Fitting a helical minibinder to ATP12

How does a small protein hold on to a surface where oily side chains sit beside exposed polar groups? This site on mitochondrial protein ATP12 from Saccharomycetales combines helices bearing nonpolar patches with a loop rich in hydrogen-bonding groups, and a binder must make up for the water it displaces from them. Ours has 63 residues and faces the site with its first and third helices. All structures and binding effects here are computed predictions; none was measured in a laboratory.

Target sequence: MLARSYKLLTVRSTYRAISRTLASHSGSGFTSYDTNKKTETNRLEKSLSKFWEKVDVAPASGKPGYAVTLDKKSVKTPLGFELNVPENKKSLAYLLANEWRSLPSLQVKPHLLPLTSITARCIDLHEAQKTEDEEIKAKVGDLSTIKTLLLRYLDTDTMLVFSPKEDCDGLLRDEQEKCYRPIIADMEQFFAKFSEDGKPLKFTFLDCEKSGFASNFQTEETKKAVNKYLNSLSTWDLVCLENATLVSKSFLAGVAILRNADYNDKFIIDIEELSRLVNLETVIQTSIWGEVEDTHDVNRVDIKRNLSCASIVAFSSKD

Starting binder: SELTEEEAKRDLELFEFYFFMFKHVLNDELIELTEEIIENGKKKSKIQLFQEFVDVLIEDNKK

This is the structural model for those sequences.
């Protein structure tokens, strides 16, 4: 449910960003956002084609950072802000430009712009913090609501659910024990830095061998420490964490993305391994049966691709 | 500024790790150019390595 809702919102947000940019270049100044969203989306998809010849990176208008331009006009977010990246994310600016340059000439579709989608949400959420407009908050969400959602994903984290020993001939449980336990232990040490008095933290996990119907809930002490971590994040980092969490259904995987991007953190996990671990049941089932439905590989490619995009947006150069 | 051998090794490993994060969204030419940065980067700081990566991206954007 939540992953589907997030993807749909993200797709709509990216599509509106493309639409506003295209409308700006055509000279159209009027668009109704609230009267027929499904019909409006269909019309834009049918009428959209690549009309620009040159994609550039330019200094942001009147402030530090970089803007992505189509024939010298800035790409806009769904809320109408320039798609500007901070000075310390120069590589992101050029990767965004590459994303726009690489679009097929005859069709502009939102799923082809994942970096733009994440970046636009970063910008819109950041700008929304400067207003008291409740309709804007309903469109992009607020920080408190996002953090609450992320804490629920910690309770249901795929890395905190251990399968029954009989599943997949025991191979799934064996791989979970081998791979999840070290990550959990490292994350417990990481979050202990945010606990009061530095007390050790233990994540609770669901052992499906003992109970197939139990729900997993973290302690109030753990939730408090994790919330302190969430409150320390920039808006951009919080959006990257949100994106990675929703794509993977793992809060710990989202934290791993941010920890990988931190120069001072020695935690390292490559994106392919992280993608495997959040989808471990499917990976193990595939290895047992050797042959799978033609469509299952699309899900793994999507997870890996989306985690990579979140990682790119989270990365900052440090001078 | 002095870069020790141990610091240079760590900086290259950090850059290689970030390249692993990025490569899934790079085209083959950008991948090859970034691999050249890594091959030639044994004595370079992370600042130098990331600047070379940005330079590769800038040149690609001119195409």
């Amino acid at each position: 449910m939540l992953a589907r809702s997030y993807k749909l919102l993200t797709v709509r947000s990216t599509y509106r960003a493309i639409s506003r940019t295209l409308a700006s270049h055509s000279g159209s100044g009027f668009t109704s956002y609230d009267t027929n969203k499904k019909t409006e989306t269909n019309r834009l998809e049918k009428s959209l084609s690549k009309f620009w010849e040159k994609v550039d990176v330019a200094p942001a208008s009147g402030k530090p950072g970089y803007a992505v331009t189509l024939d010298k006009k800035s790409v806009k977010t769904p809320l109408g802000f320039e798609l500007n990246v901070p000075e310390n994310k120069k590589s992101l600016a050029y990767l965004l430009a590459n994303e726009w340059r690489s679009l097929p000439s005859l069709q502009v579709k939102p799923h082809l712009l994942p970096l733009t989608s994440i970046t636009a949400r970063c910008i819109d959420l950041h700008e929304a913090q400067k207003t008291e407009d409740e309709e804007i908050k309903a469109k992009v969400g607020d920080l408190s609501t996002i953090k609450t959602l992320l804490l629920r994903y910690l309770d249901t984290d795929t890395m905190l659910v251990f399968s029954p020993k009989e599943d997949c001939d025991g191979l799934l449980r064996d791989e979970q024990e081998k791979c999840y336990r070290p990550i959990i232990a490292d994350m417990e040490q990481f979050f202990a830095k945010f606990s009061e008095d530095g007390k050790p933290l233990k994540f609770t996990f669901l052992d499906c061998e003992k109970s197939g119907f139990a729900s997993n809930f973290q302690t109030e002490e753990t939730k408090k420490a994790v919330n302190k971590y969430l409150n320390s994040l920039s808006t951009w980092d919080l959006v990257c964490l949100e994106n990675a969490t929703l794509v993977s259904k793992s809060f710990l995987a989202g934290v791993a993305i941010l920890r990988n991007a931190d120069y001072n953190d020695k935690f390292i996990i490559d994106i392919e391994e992280l993608s495997r671990l959040v989808n471990l049941e499917t990976v193990i089932q595939t290895s047992i049966w050797g042959e799978v439905e033609d469509t299952h590989d699309v899900n793994r490619v999507d997870i890996k691709r989306n985690l990579s995009c979140a990682s790119i947006v989270a990365f900052s150069s440090k001078d | 500024s002095e870069l020790t051998e141990e610091e240079a090794k760590r900086d290259l490993e950090l850059f290689e790790f970030y390249f692993f994060m990025f490569k899934h969204v790079l085209n083959d030419e950008l991948i090859e150019l970034t691999e050249e940065i890594i091959e030639n980067g044994k004595k370079k700081s992370k600042i130098q390595l990331f600047q070379e990566f940005v330079d590769v991206l800038i040149e690609d954007n001119k195409k």

Each mutant is made from, and compared with, the incumbent, meaning the best design so far. Edits always refer to the binder.

What does N27S do to a binder loop where Asn27 only grazes target Asn98?

Result: The mutant is predicted to bind worse, and the start remains the incumbent. There is no reliable model of the complex, and such a faint original contact does not explain the loss.

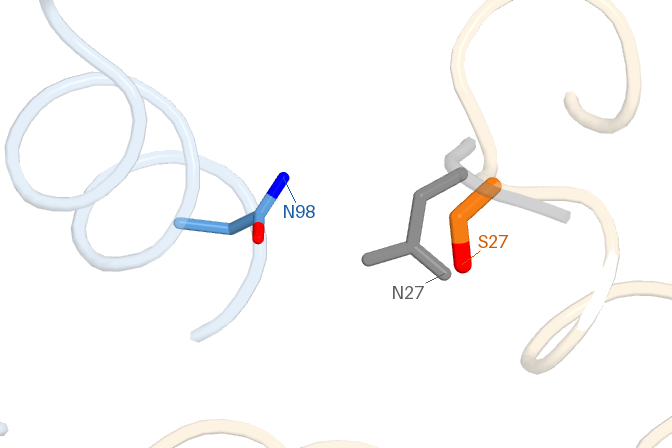
N27S beside target Asn98, with the old side chain gray, the new one orange and target residues blue. Only one of the repeated predictions is pictured each time, with dashes for its possible hydrogen bonds; the text counts only contacts that most of the models share.

In the first helix, binder Leu14 rests against target Tyr263. How does L14F fare?

Result: The edit is expected to hurt and is dropped. The mutant cannot be placed with confidence, so a poor fit of the rigid ring is only a guess.

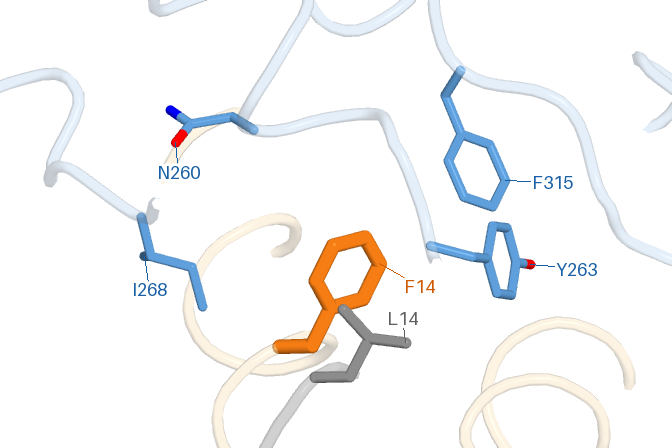
L14F with target Asn260, Tyr263, Ile268 and Phe315.

What about L57M, where the third helix's Leu57 nestles among target Ser91, Tyr94 and Leu95?

Result: This mutant is predicted to bind far worse, and its position on the target is uncertain. Branched leucine may fill this patch better than slender, flexible methionine.

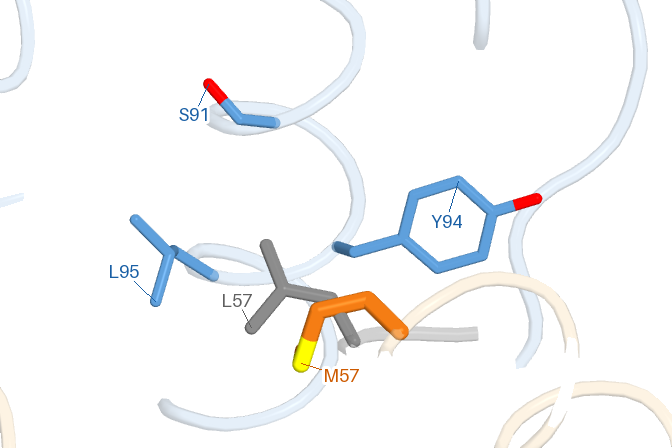
L57M with target Ser91, Tyr94 and Leu95.

One turn away, binder Val54 touches target Lys90 and Ser91. What follows from V54L?

Result: The mutant is expected to be a far stronger binder and becomes the incumbent. Leu54 keeps those neighbors and also reaches target Tyr94. The extra buried surface probably outweighs what is lost elsewhere: binder Phe53 leaves target Ser91, and binder Asp60 gives up its backbone hydrogen bond to target Arg101.

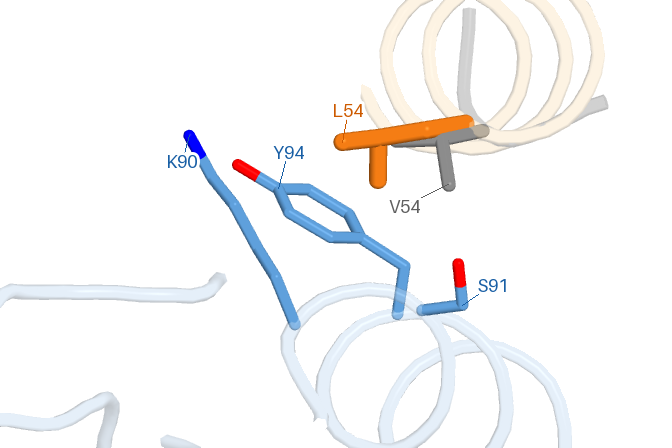
V54L with target Lys90, Ser91 and Tyr94.

On the same helix, binder Ile58 leans on target Tyr94. What is the effect of I58M?

Result: It is expected to hurt badly, so Ile58 stays. No dependable arrangement emerges, but as at position 57, a branched shape may matter more than oiliness alone.

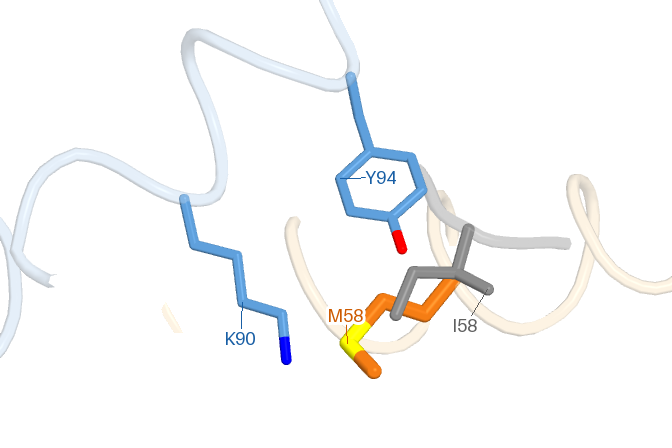
I58M with target Lys90 and Tyr94.

What if L14Y and F22L come together in the first helix, where Leu14 meets target Tyr263 and Phe22 covers target Ile312 and Phe315?

Result: The mutant is predicted to bind far better, and both edits enter the incumbent. Tyr14 hydrogen-bonds to the backbone of target Ala261 and lies against Ala261, Tyr263 and Phe315, while Leu22 touches target Leu95 and Ile312. Binder Arg10 and Asp11 gain hydrogen bonds to target Tyr263, although binder Tyr18 loses target Ala261 and binder Phe50 loses target Phe315. Since phenylalanine fared poorly at 14, the tyrosine hydroxyl may matter, but neither edit can be credited separately.

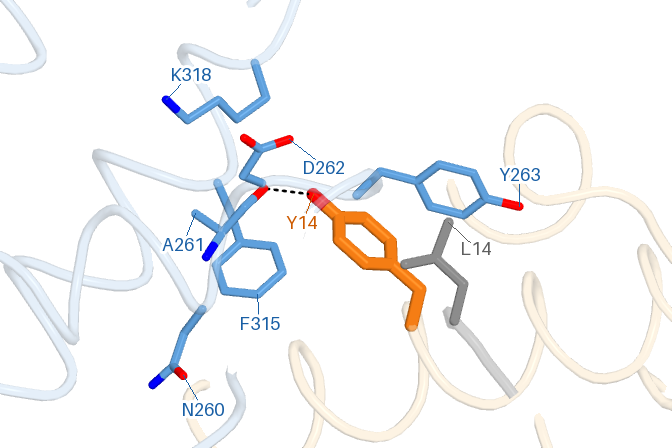
L14Y with nearby target residues, including Ala261, Tyr263 and Phe315.

Binder Leu54 now sits against target Lys90 and Tyr94. What happens when L54D puts a negative charge there?

Result: This mutant is expected to be a weaker binder, so leucine is kept. Asp54 touches only target Ser91, which binder Phe53 also regains. The short, charged side chain forms no salt bridge with target Lys90 and apparently cannot replace leucine's nonpolar contact.

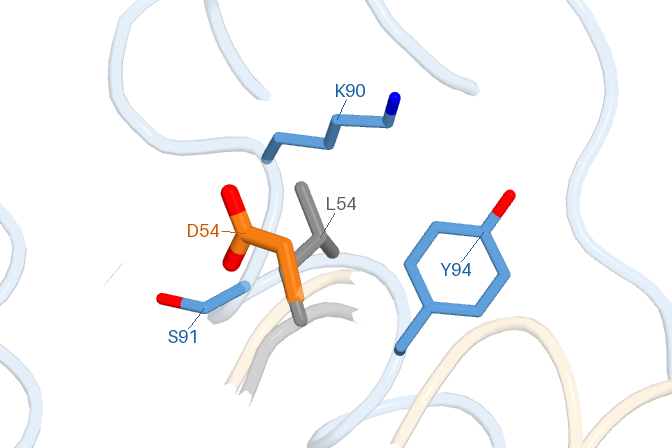
L54D with target Lys90, Ser91 and Tyr94.

In the first helix, binder Asp11 both touches and hydrogen-bonds to target Tyr263. How does D11V compare?

Result: The mutant is predicted to bind far worse. Val11 still touches the tyrosine, but its side chain cannot hydrogen-bond, which likely accounts for the loss.

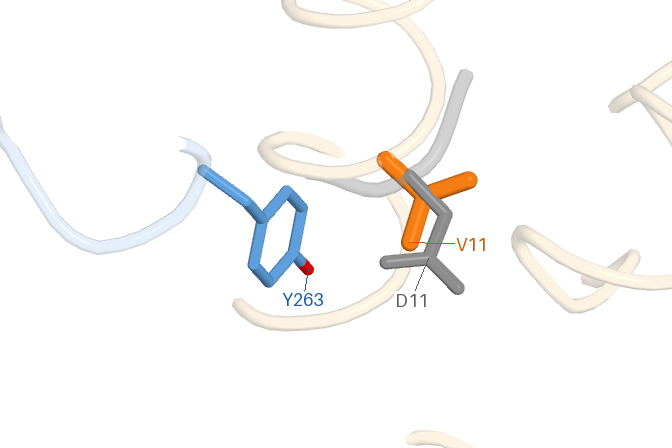
D11V with target Tyr263.

And D11I, which replaces the same partner of target Tyr263 with the larger isoleucine?

Result: This too is expected to hurt greatly. The bound structure is uncertain, but the outcome fits a need for a hydrogen-bond acceptor here.

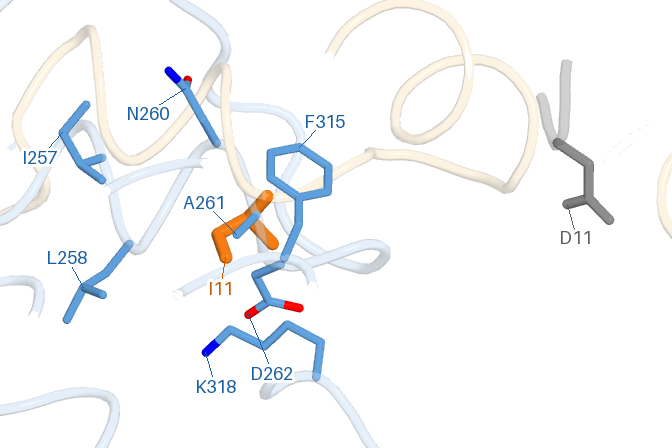
D11I laid onto the incumbent's pose, with target residues including Asn260, Ala261, Asp262 and Phe315.

Binder Asp11 and the third helix's Lys46 both contact target Tyr263. What comes of pairing D11V with K46W?

Result: The mutant is expected to be a much weaker binder, with no trustworthy placement, and the incumbent stands. D11V alone could explain this, leaving tryptophan's own effect unknown.

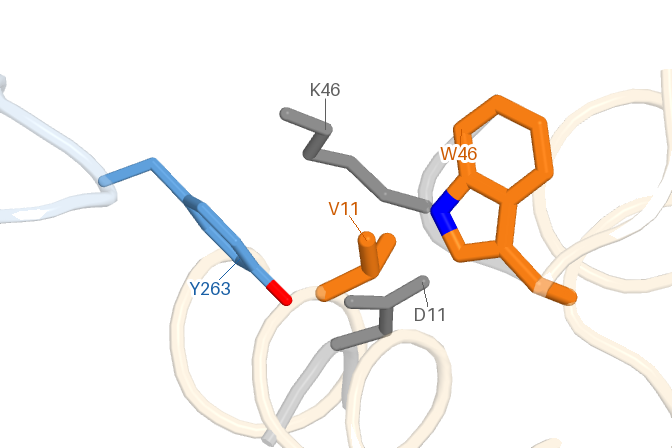
K46W and D11V laid onto the incumbent's pose, with target Tyr263.

Binder Phe17, in the first helix, spreads across target Asn260, Ile268, Ile269, Asp270 and Phe315. What does F17R do?

Result: The mutant is predicted to bind better and takes over as incumbent. Arg17 hydrogen-bonds to the backbone of target Asn260 and keeps contact with Ile268. Satisfying a backbone group seems to be worth more here than the ring's broader coverage.

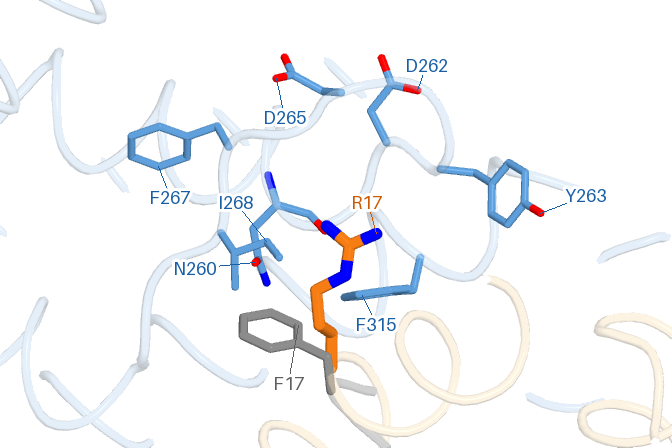
F17R with target residues including Asn260, Ile268 and Phe315.

Binder Arg10 lies along target Tyr263, hydrogen-bonding to its backbone and to target Asn264. What changes with R10K?

Result: Predicted binding is about the same, and Arg10 is retained. Lys10 touches the tyrosine without those hydrogen bonds, suggesting that they add little.

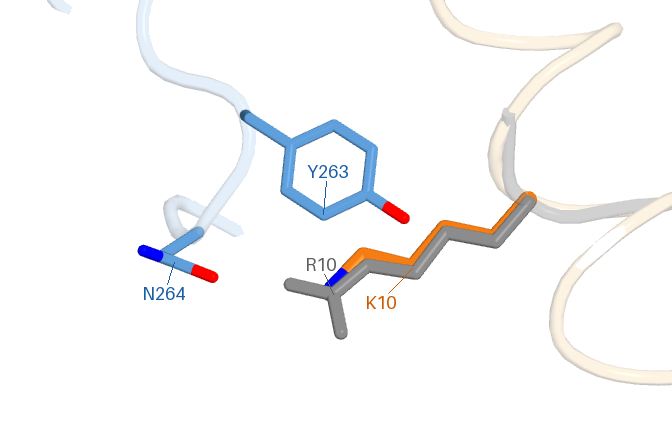
R10K with target Tyr263 and Asn264.

What if R10Q instead removes the charge beside target Tyr263 and Asn264?

Result: No real change in binding is expected, and the incumbent stays. Gln10 still touches target Tyr263 and bonds to its backbone, so the positive charge appears dispensable.

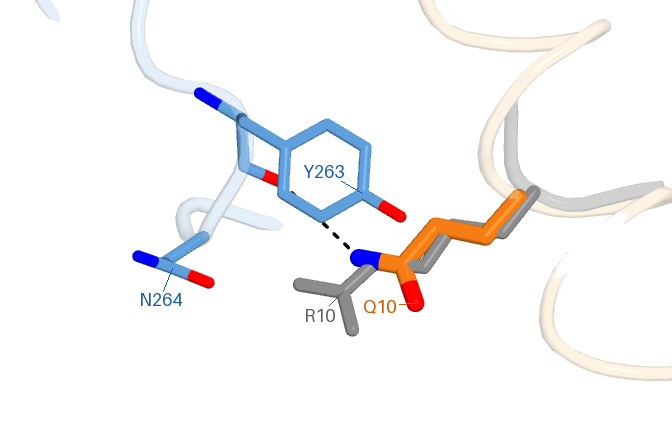
R10Q with target Tyr263 and Asn264.

Where binder Lys46 rests on target Tyr263, how does K46R fare?

Result: The mutant is predicted to bind about as well and is not adopted. Arg46 keeps the contact and adds a hydrogen bond to the tyrosine, perhaps merely replacing one made with water.

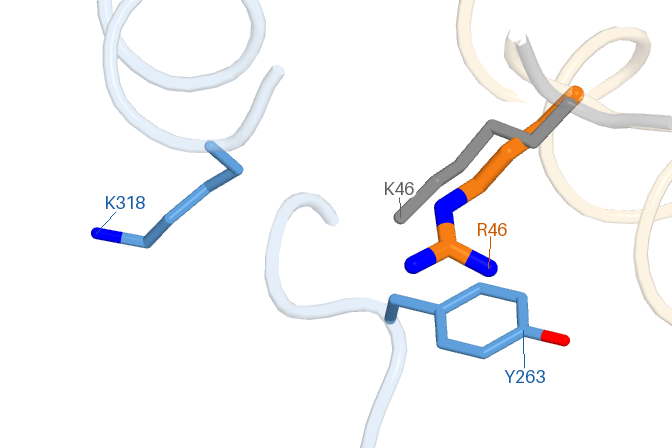
K46R with target Tyr263 and Lys318.

What happens when R10K, beside target Tyr263 and Asn264, joins M21A, which trims a first-helix methionine touching target Ile271, Ser308, Ser311 and Ile312?

Result: Binding is expected to be much the same, and neither edit is kept. Lys10 touches only target Tyr263, and Ala21 only target Ser308. With R10K neutral alone, methionine's bulk seems unnecessary, which its contacts would not suggest.

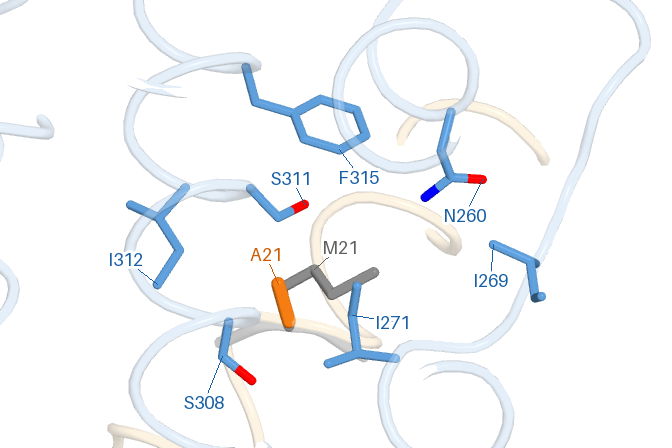
M21A with target residues including Ile271, Ser308, Ser311 and Ile312.

A turn further along, binder His24 meets target Ile271, Lys304 and Ser308. What is the effect of H24N?

Result: Predicted binding holds about level, so His24 stays. Asn24 keeps target Lys304 and Ser308 and hydrogen-bonds to the serine, possibly offsetting the lost contact with target Ile271.

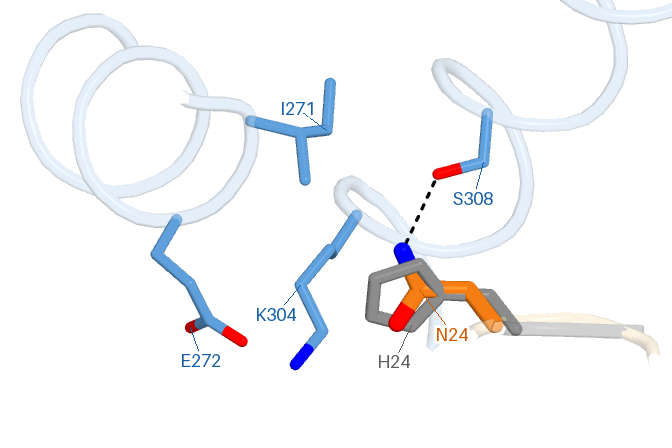
H24N with target Ile271, Glu272, Lys304 and Ser308.

The best design overall carries L14Y, F17R, F22L and V54L. It is predicted to bind far better than the start, and its interface is modelled with confidence.

Final binder: SELTEEEAKRDLEYFERYFFMLKHVLNDELIELTEEIIENGKKKSKIQLFQEFLDVLIEDNKK

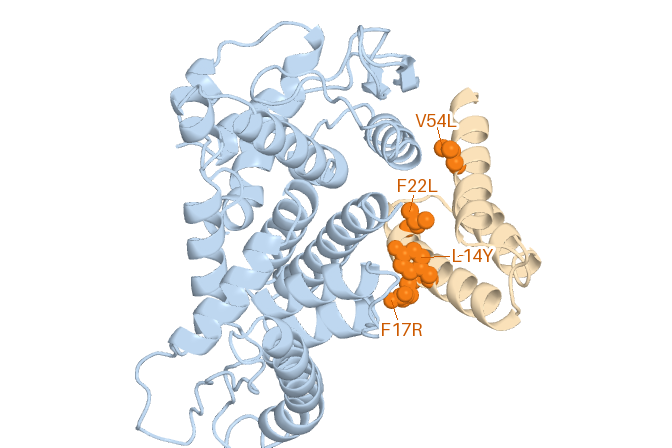
The final complex, with the target pale blue, the binder pale orange and the side chains changed by L14Y, F17R, F22L and V54L as orange spheres.

What, then, does this target want? Along target Asn260 to Tyr263, the predictions favor well-placed hydrogen bonds from the binder's first helix: Asp11 to Tyr263, Tyr14 to the Ala261 backbone and Arg17 to the Asn260 backbone. Tyr14 is supported only together with binder Leu22, which meets target Leu95 and Ile312. Over target Lys90, Ser91, Tyr94 and Leu95, they favor branched nonpolar side chains long enough to reach the tyrosine, namely binder Leu54, Leu57 and Ile58.

On the binder, the predictions argue against valine or isoleucine at 11, phenylalanine at 14, serine at 27, valine or aspartate at 54, and methionine at 57 or 58. They tolerate lysine or glutamine at 10, alanine at 21 (tried alongside Lys10), asparagine at 24 and arginine at 46, so gaining or losing a modelled contact need not change predicted binding.